Mutating a minibinder against a peptidase A2 domain

The target was a peptidase A2 domain-containing protein from Verrucomicrobiota.

Target sequence, possibly one domain of the protein: MIFRYDAKQRPMLPVSLCKQESSVNVEALVDSGADVNVLPWSIGIELGLVWNPNKATLRLAGVSAGAAAMPVLVEATIGSLRPVTLAFAWCESDAVPLVLGQTNFFMEFDICFFRSRLELSVVPKAGRT

Starting minibinder: MPPVPRAASVEVPPDADGEEEEDEDGRRRRFIFPVDDDDYEIVIDIERRADGEEVVRLYARRR

The two are predicted to dock like this:
Amino acid sequence: MIFRYDAKQRPMLPVSLCKQESSVNVEALVDSGADVNVLPWSIGIELGLVWNPNKATLRLAGVSAGAAAMPVLVEATIGSLRPVTLAFAWCESDAVPLVLGQTNFFMEFDICFFRSRLELSVVPKAGRT
Amino acid sequence: MPPVPRAASVEVPPDADGEEEEDEDGRRRRFIFPVDDDDYEIVIDIERRADGEEVVRLYARRR
Repeated sequence: MIFRYDAKQRPMLPVSLCKQESSVNVEALVDSGADVNVLPWSIGIELGLVWNPNKATLRLAGVSAGAAAMPVLVEATIGSLRPVTLAFAWCESDAVPLVLGQTNFFMEFDICFFRSRLELSVVPKAGRT
Repeated sequence: MPPVPRAASVEVPPDADGEEEEDEDGRRRRFIFPVDDDDYEIVIDIERRADGEEVVRLYARRR
């Protein structure tokens, strides 16, 4: 399935995130340089996630180092593709974008970036049914 | 422009309760986090290879 880069020429995907009875439509940065998926604070609040200090033992690392985070599960739907359960580091900050990274987004989908056309392809990995 | 690691990753405190295994290829740590869904848990794997490279994975698995 083919998607366009955004108006700032970044590889963004429209994603529907669901948790229980809540859903939000967001744009996520597809980032092959990220180890993990990152969920900004306010989007987690919109999904009805509850911050638990006993689970908020993670720290973001990399260019967004320092913010506290807790692991959460959220269902993600990309276009007409089948929904997948993604694990996010839900971050106590909105200073970071919603990121889809090597684990576990790239474990579920193969991604091709066509920068010259400002497009990316998203294909579920073969044998994952 | 300074060299940067991965654009986004996570760190787990060094004294966090987890599984650890070490061999000639490196050291691996695994942390299991319970979630609201009784059918799933979140796994964080941190592998530090002998060459100093670190691989971090964060994913869901069914219990």

Every structure and outcome here was predicted by computation, and none was measured.

The first design, Ala60→Pro, was predicted to boost binding and became the parent sequence. In the binder's fifth strand, proline kept alanine's contact with target Leu73 and also reached target Asn104, which binder Tyr59 released. The compact ring may have filled this spot better.

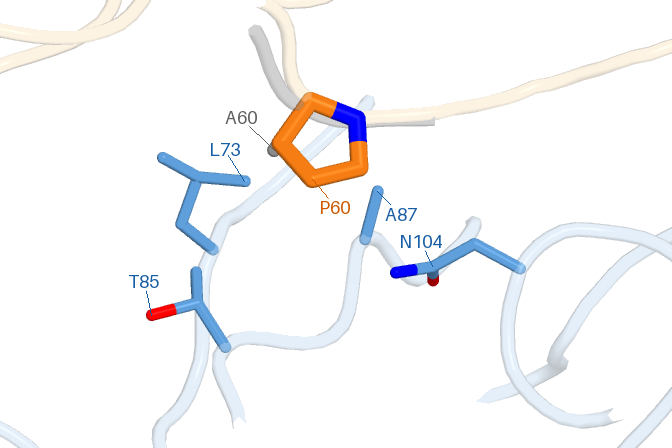
Ala60→Pro, with the old side chain gray, the new one orange and target Leu73, Thr85, Ala87 and Asn104 blue. Here and below, any dashes link polar atoms that lie close in one sampled model; the discussion ignores those that don't recur across predictions.

Ala7→Thr with Arg57→Val was a predicted loss. In the binder's opening loop, Thr7 added hydrogen bonds to target Asp31, Gly33 and Ala34. Val57 still touched target Thr103, but neighboring binder Val56 left target Asp35. Neither mutation could be blamed individually.

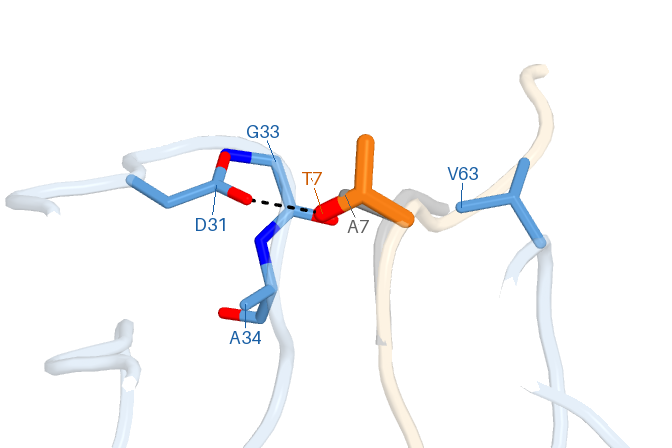
Ala7→Thr beside target Asp31, Gly33, Ala34 and Val63.

Glu11→Pro and Leu58→Pro were predicted to diminish binding greatly, leaving no reliable model of the complex. Both original strand residues had made backbone hydrogen bonds, to target Arg59 and Thr103 respectively. Proline lacks an amide hydrogen and restricts the backbone, so it probably disrupted these strands.

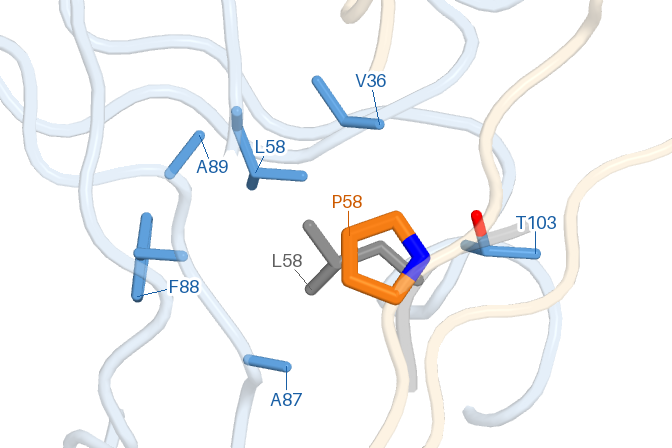
Binder Leu58→Pro with target Val36, Ala87 and Thr103.

Pro13→Leu was predicted to be neutral and was not kept. Just past the first strand, leucine made a backbone hydrogen bond to target Thr57 and extended the packing to target Leu58 and Arg59. The contacts did not explain why this brought no benefit.

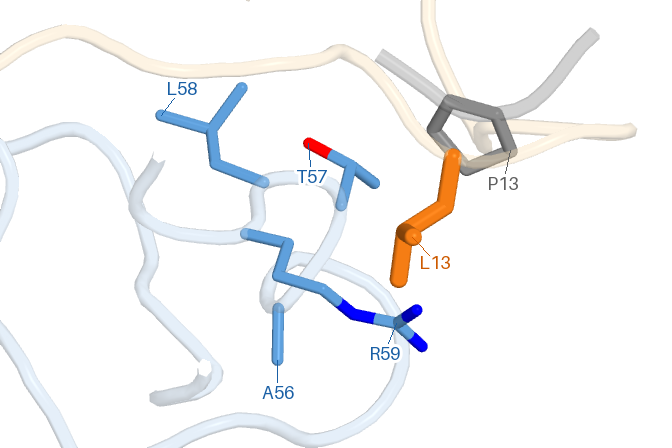
Pro13→Leu alongside target Thr57, Leu58 and Arg59.

The design carrying Arg6→Leu and Leu58→Phe was expected to be a weaker binder. Position 6 traded a salt bridge with target Asp35 for hydrophobic contacts, and binder Ala7 lost its backbone bond to target Gly33. Phe58 reached further across the target, including Phe88 and Ala89. A disturbed loop or an overly bulky ring could have been responsible.

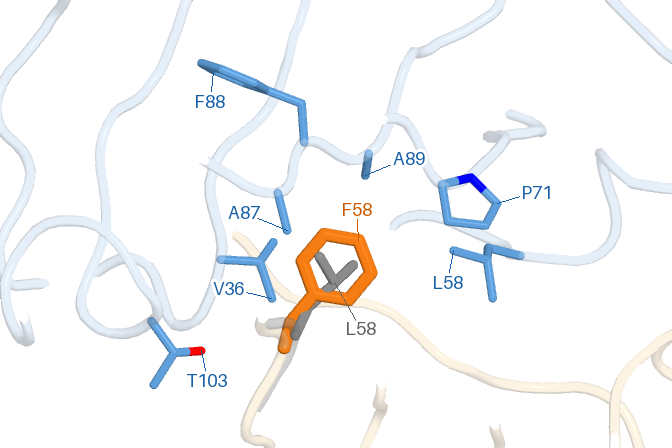
Binder Leu58→Phe among target Val36, Pro71, Phe88 and Ala89.

Together, Ser9→Leu, Val10→Trp and Val56→Tyr were predicted to be deleterious. The binder shifted, losing Ser9's hydrogen bonds to target Asp35 and Ala61 and Val10's contact with target Val36, while Tyr56 only grazed the surface. The larger side chains probably could not fit the original arrangement.

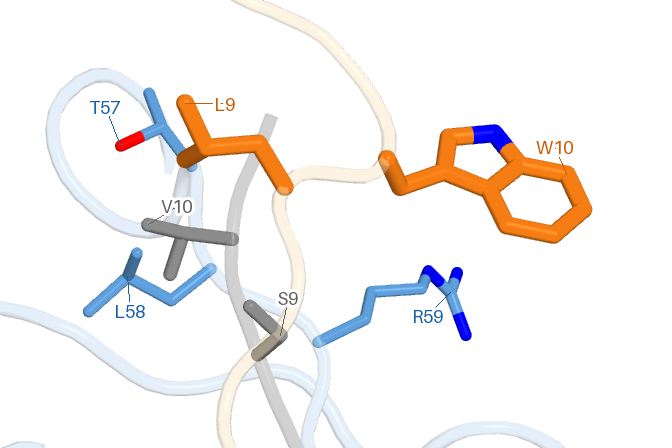
Ser9→Leu and Val10→Trp near target Thr57, Leu58 and Arg59, with the old binder overlaid on the new pose.

Phe33→Leu and Ile42→Met, in the third and fourth strands, gave a predicted loss. Both still touched target Pro71, and Met42 also retained target Val72, Leu73 and Ala87. With the partners unchanged, the contacts offered no explanation, though side-chain shape may have mattered.

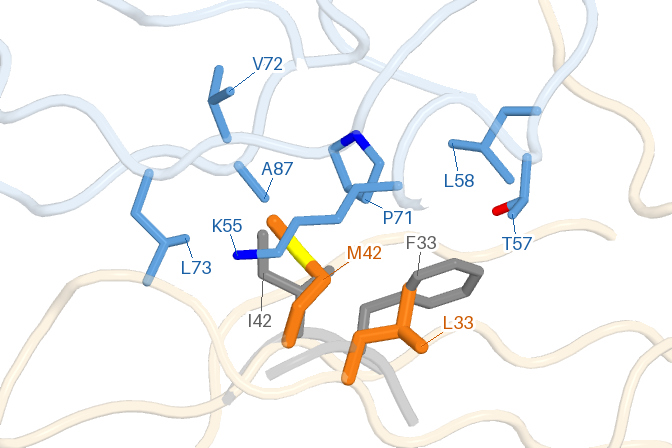
Ile42→Met and Phe33→Leu with target Pro71, Val72, Leu73 and Ala87.

Combining Glu11→Gln, Pro13→Leu, Phe33→Gln and Pro60→Ile was predicted to diminish binding. Gln11 lost its packing against target Ala61, Leu13 again bonded to target Thr57, and Ile60 exchanged target Asn104 for Thr85, Leu86 and Ala87. Polar Gln33 may have suited target Pro71 poorly, but binder Ala7 and Ser9 also lost hydrogen bonds, leaving the cause open.

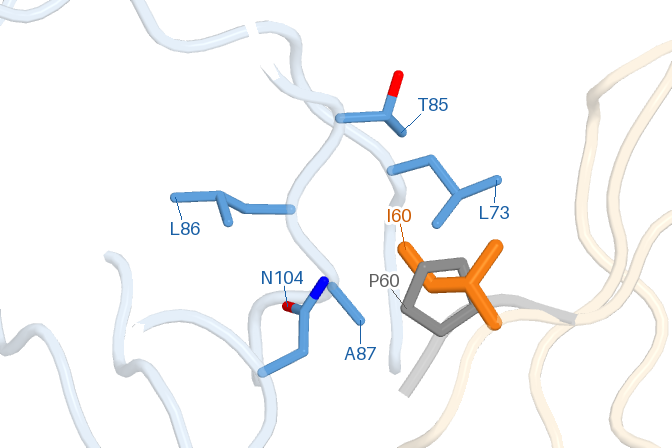
Pro60→Ile with target Leu73, Thr85, Leu86, Ala87 and Asn104.

Arg6→Pro with Ala7→Ser was predicted to be beneficial, and both entered the parent sequence. Pro6 stayed against target Asp35 without the salt bridge. Ser7 added hydrogen bonds to target Asp31 and the backbone of Gly33 and Ala34. Its hydroxyl plausibly anchored the loop, while proline may have stiffened it.

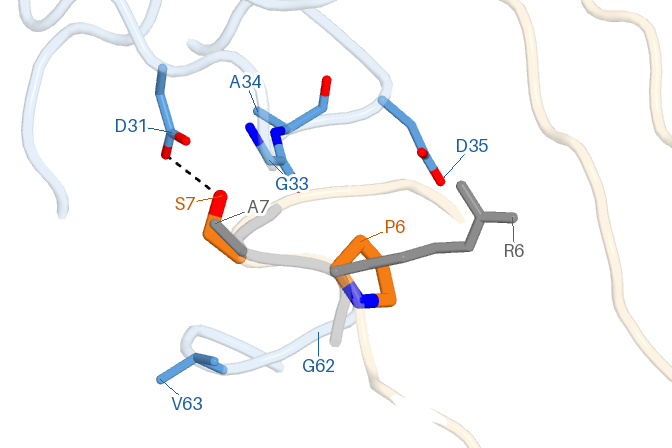
Ala7→Ser and Arg6→Pro beside target Asp31, Gly33, Ala34 and Asp35.

Pro5→Arg, Gly18→Val and Leu58→Met produced a predicted gain and were carried forward. Arg5 only brushed target Gly62, and Val18 made no lasting contact. Met58 kept leucine's partners and added target Phe88 and Ala89. Its flexible chain may have fitted where phenylalanine's rigid ring did not, although its effect was not isolated.

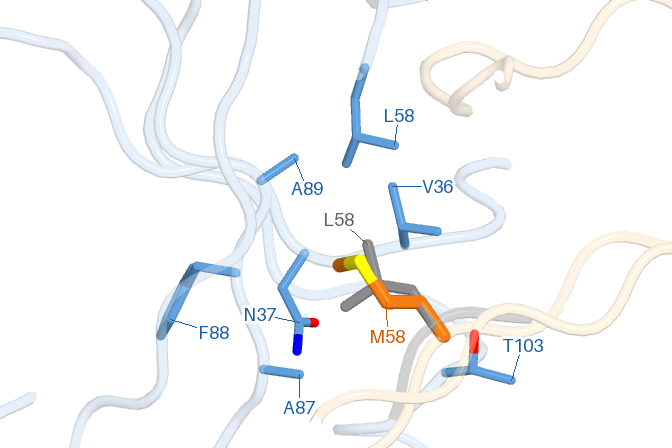
Binder Leu58→Met among target Val36, Ala87, Phe88 and Ala89.

With Ser7→Thr, Pro13→Leu, Pro34→Asp and Arg49→Gly, the next design was expected to be a stronger binder, and it became the parent sequence. Thr7 added packing against target Asp31 and Gly33, while Gly49 stayed off the interface. Leu13 and Asp34 gained backbone hydrogen bonds to target Thr57 and Lys55 respectively. Replacing the prolines may have helped these loops settle against the target, though Pro13→Leu alone had been neutral.

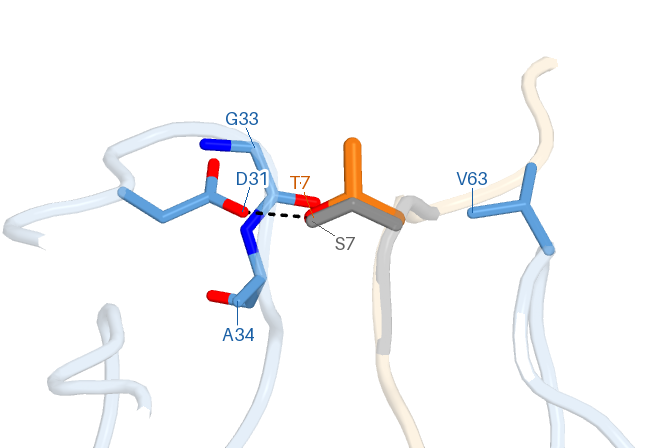
Ser7→Thr with target Asp31, Gly33, Ala34 and Val63.

Val56→Glu and Tyr59→Met were predicted to be deleterious. Met59 preserved the contact with target Met107, but Glu56 put a negative charge beside target Asp35, where valine had rested. Repulsion was a likely cause, and binder Ser9 also lost its hydrogen bond to that aspartate.

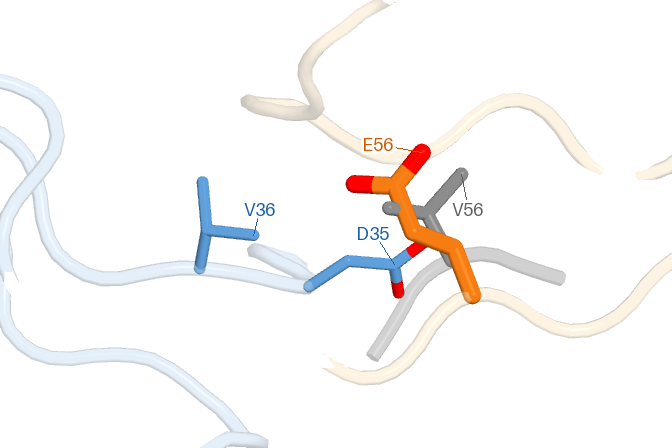
Val56→Glu next to target Asp35 and Val36.

Arg5→His left predicted binding about the same, so the parent sequence kept arginine. Histidine gave up the packing and hydrogen bond with target Gly62, suggesting that this contact contributed little.

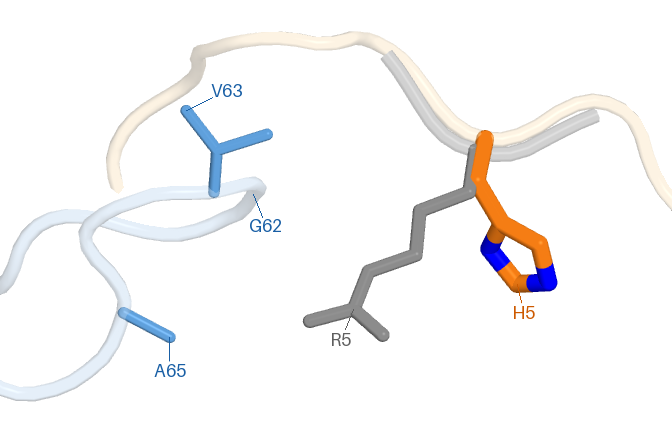
Arg5→His with target Gly62, Val63 and Ala65.

Leu13→Ala and Val35→Asn brought a predicted loss. Ala13 retained the backbone bond to target Thr57 but shed its packing against target Thr57, Leu58 and Arg59. Asn35 no longer reached target Pro71, and binder Asp34 and Asp36 let go of target Lys55. Reduced hydrophobic coverage and a rearranged loop may both have contributed.

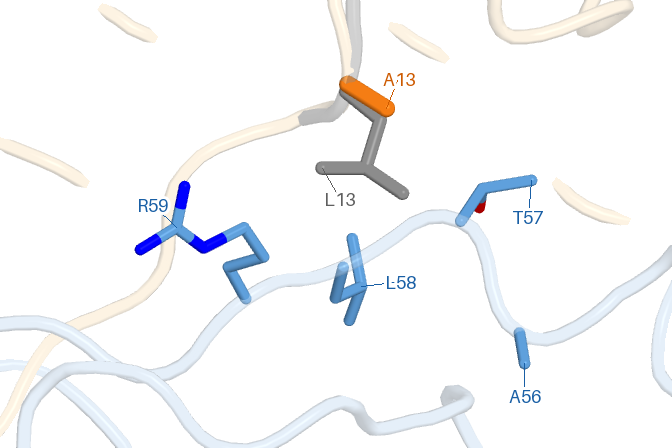
Leu13→Ala alongside target Thr57, Leu58 and Arg59.

Thr7→Ile, Val12→Gln, Asp34→Gln and Asp37→Trp were predicted to diminish binding sharply. The binder shifted, and neither Ile7 nor Gln12 held on to the target. Gln34 kept its backbone bond, while Trp37 spread from target Leu73 onto Lys19, Val74 and Thr85. That extra packing apparently could not offset the lost hydrogen bonds around binder position 7, which now lacked a hydroxyl.

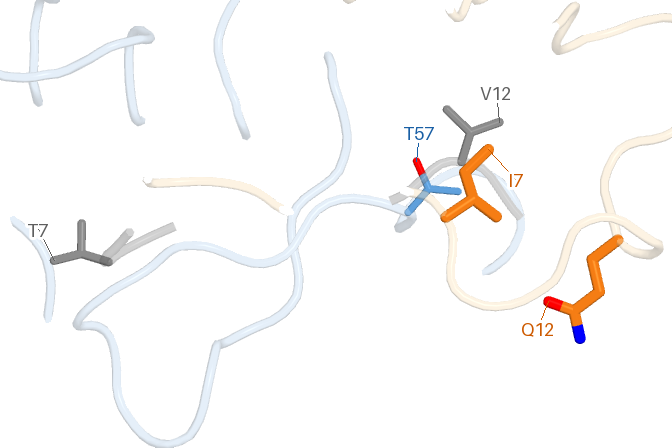
Thr7→Ile and Val12→Gln with target Thr57, the old binder overlaid on the new pose.

The design with Val12→Ala and Val56→His was expected to be a much weaker binder. Position 12 only skimmed the target before and after. His56 lost valine's close contact with target Asp35, and binder Arg5, Thr7 and Ser9 also lost contacts. Histidine may have been too bulky, though alanine could also have destabilized the first strand.

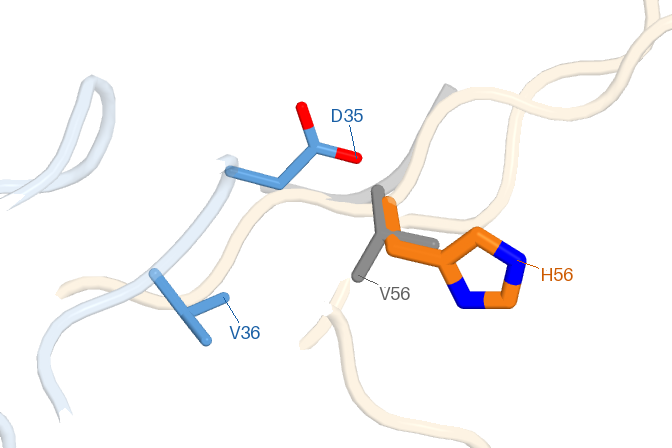
Val56→His next to target Asp35 and Val36.

Thr7→Ser was predicted to be neutral, and threonine stayed. Serine preserved the hydrogen bonds while losing packing against target Asp31 and Gly33, which suggested that the hydroxyl mattered more than the methyl group.

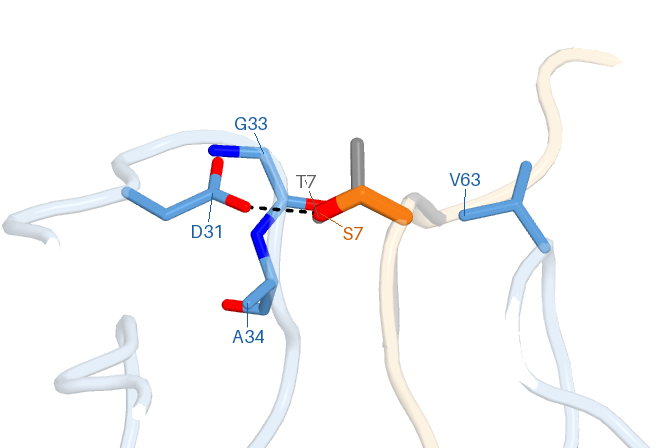
Thr7→Ser beside target Asp31, Gly33, Ala34 and Val63.

The best design overall carried Pro5→Arg, Arg6→Pro, Ala7→Thr, Pro13→Leu, Gly18→Val, Pro34→Asp, Arg49→Gly, Leu58→Met and Ala60→Pro. Its interface was modelled with confidence, and it was expected to be a far stronger binder than the starting design.

Its sequence: MPPVRPTASVEVLPDADVEEEEDEDGRRRRFIFDVDDDDYEIVIDIERGADGEEVVRMYPRRR

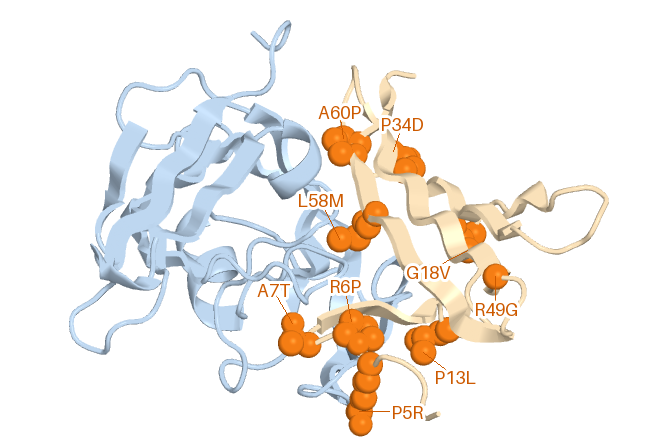
The final complex, with the target pale blue, the binder pale orange and side chains that differ from the start as orange spheres.

For this target, the predictions favored a binder whose residues 7 to 13 made backbone hydrogen bonds with target Gly33 and Asp35 and with Thr57, Arg59, Ala61 and Val63. They favored serine or threonine at binder position 7, facing target Asp31, and small residues at 9 and 10. Hydrophobic binder residues carried much of the rest: Leu13 along target Thr57 to Arg59, Phe33, Val35 and Ile42 around target Pro71, flexible Met58 against target Val36 and Ala87 to Ala89, and compact Pro60 by target Asn104. Binder Asp34 and Asp36 held target Lys55.

Mostly on the evidence of combined mutations, the predictions disfavored proline at binder positions 11 and 58, acidic or bulky replacements for Val56 beside target Asp35, and polar residues at binder positions 33 and 35. Large aromatic side chains that added contacts brought no predicted gain in designs that lost hydrogen bonds in the opening loop.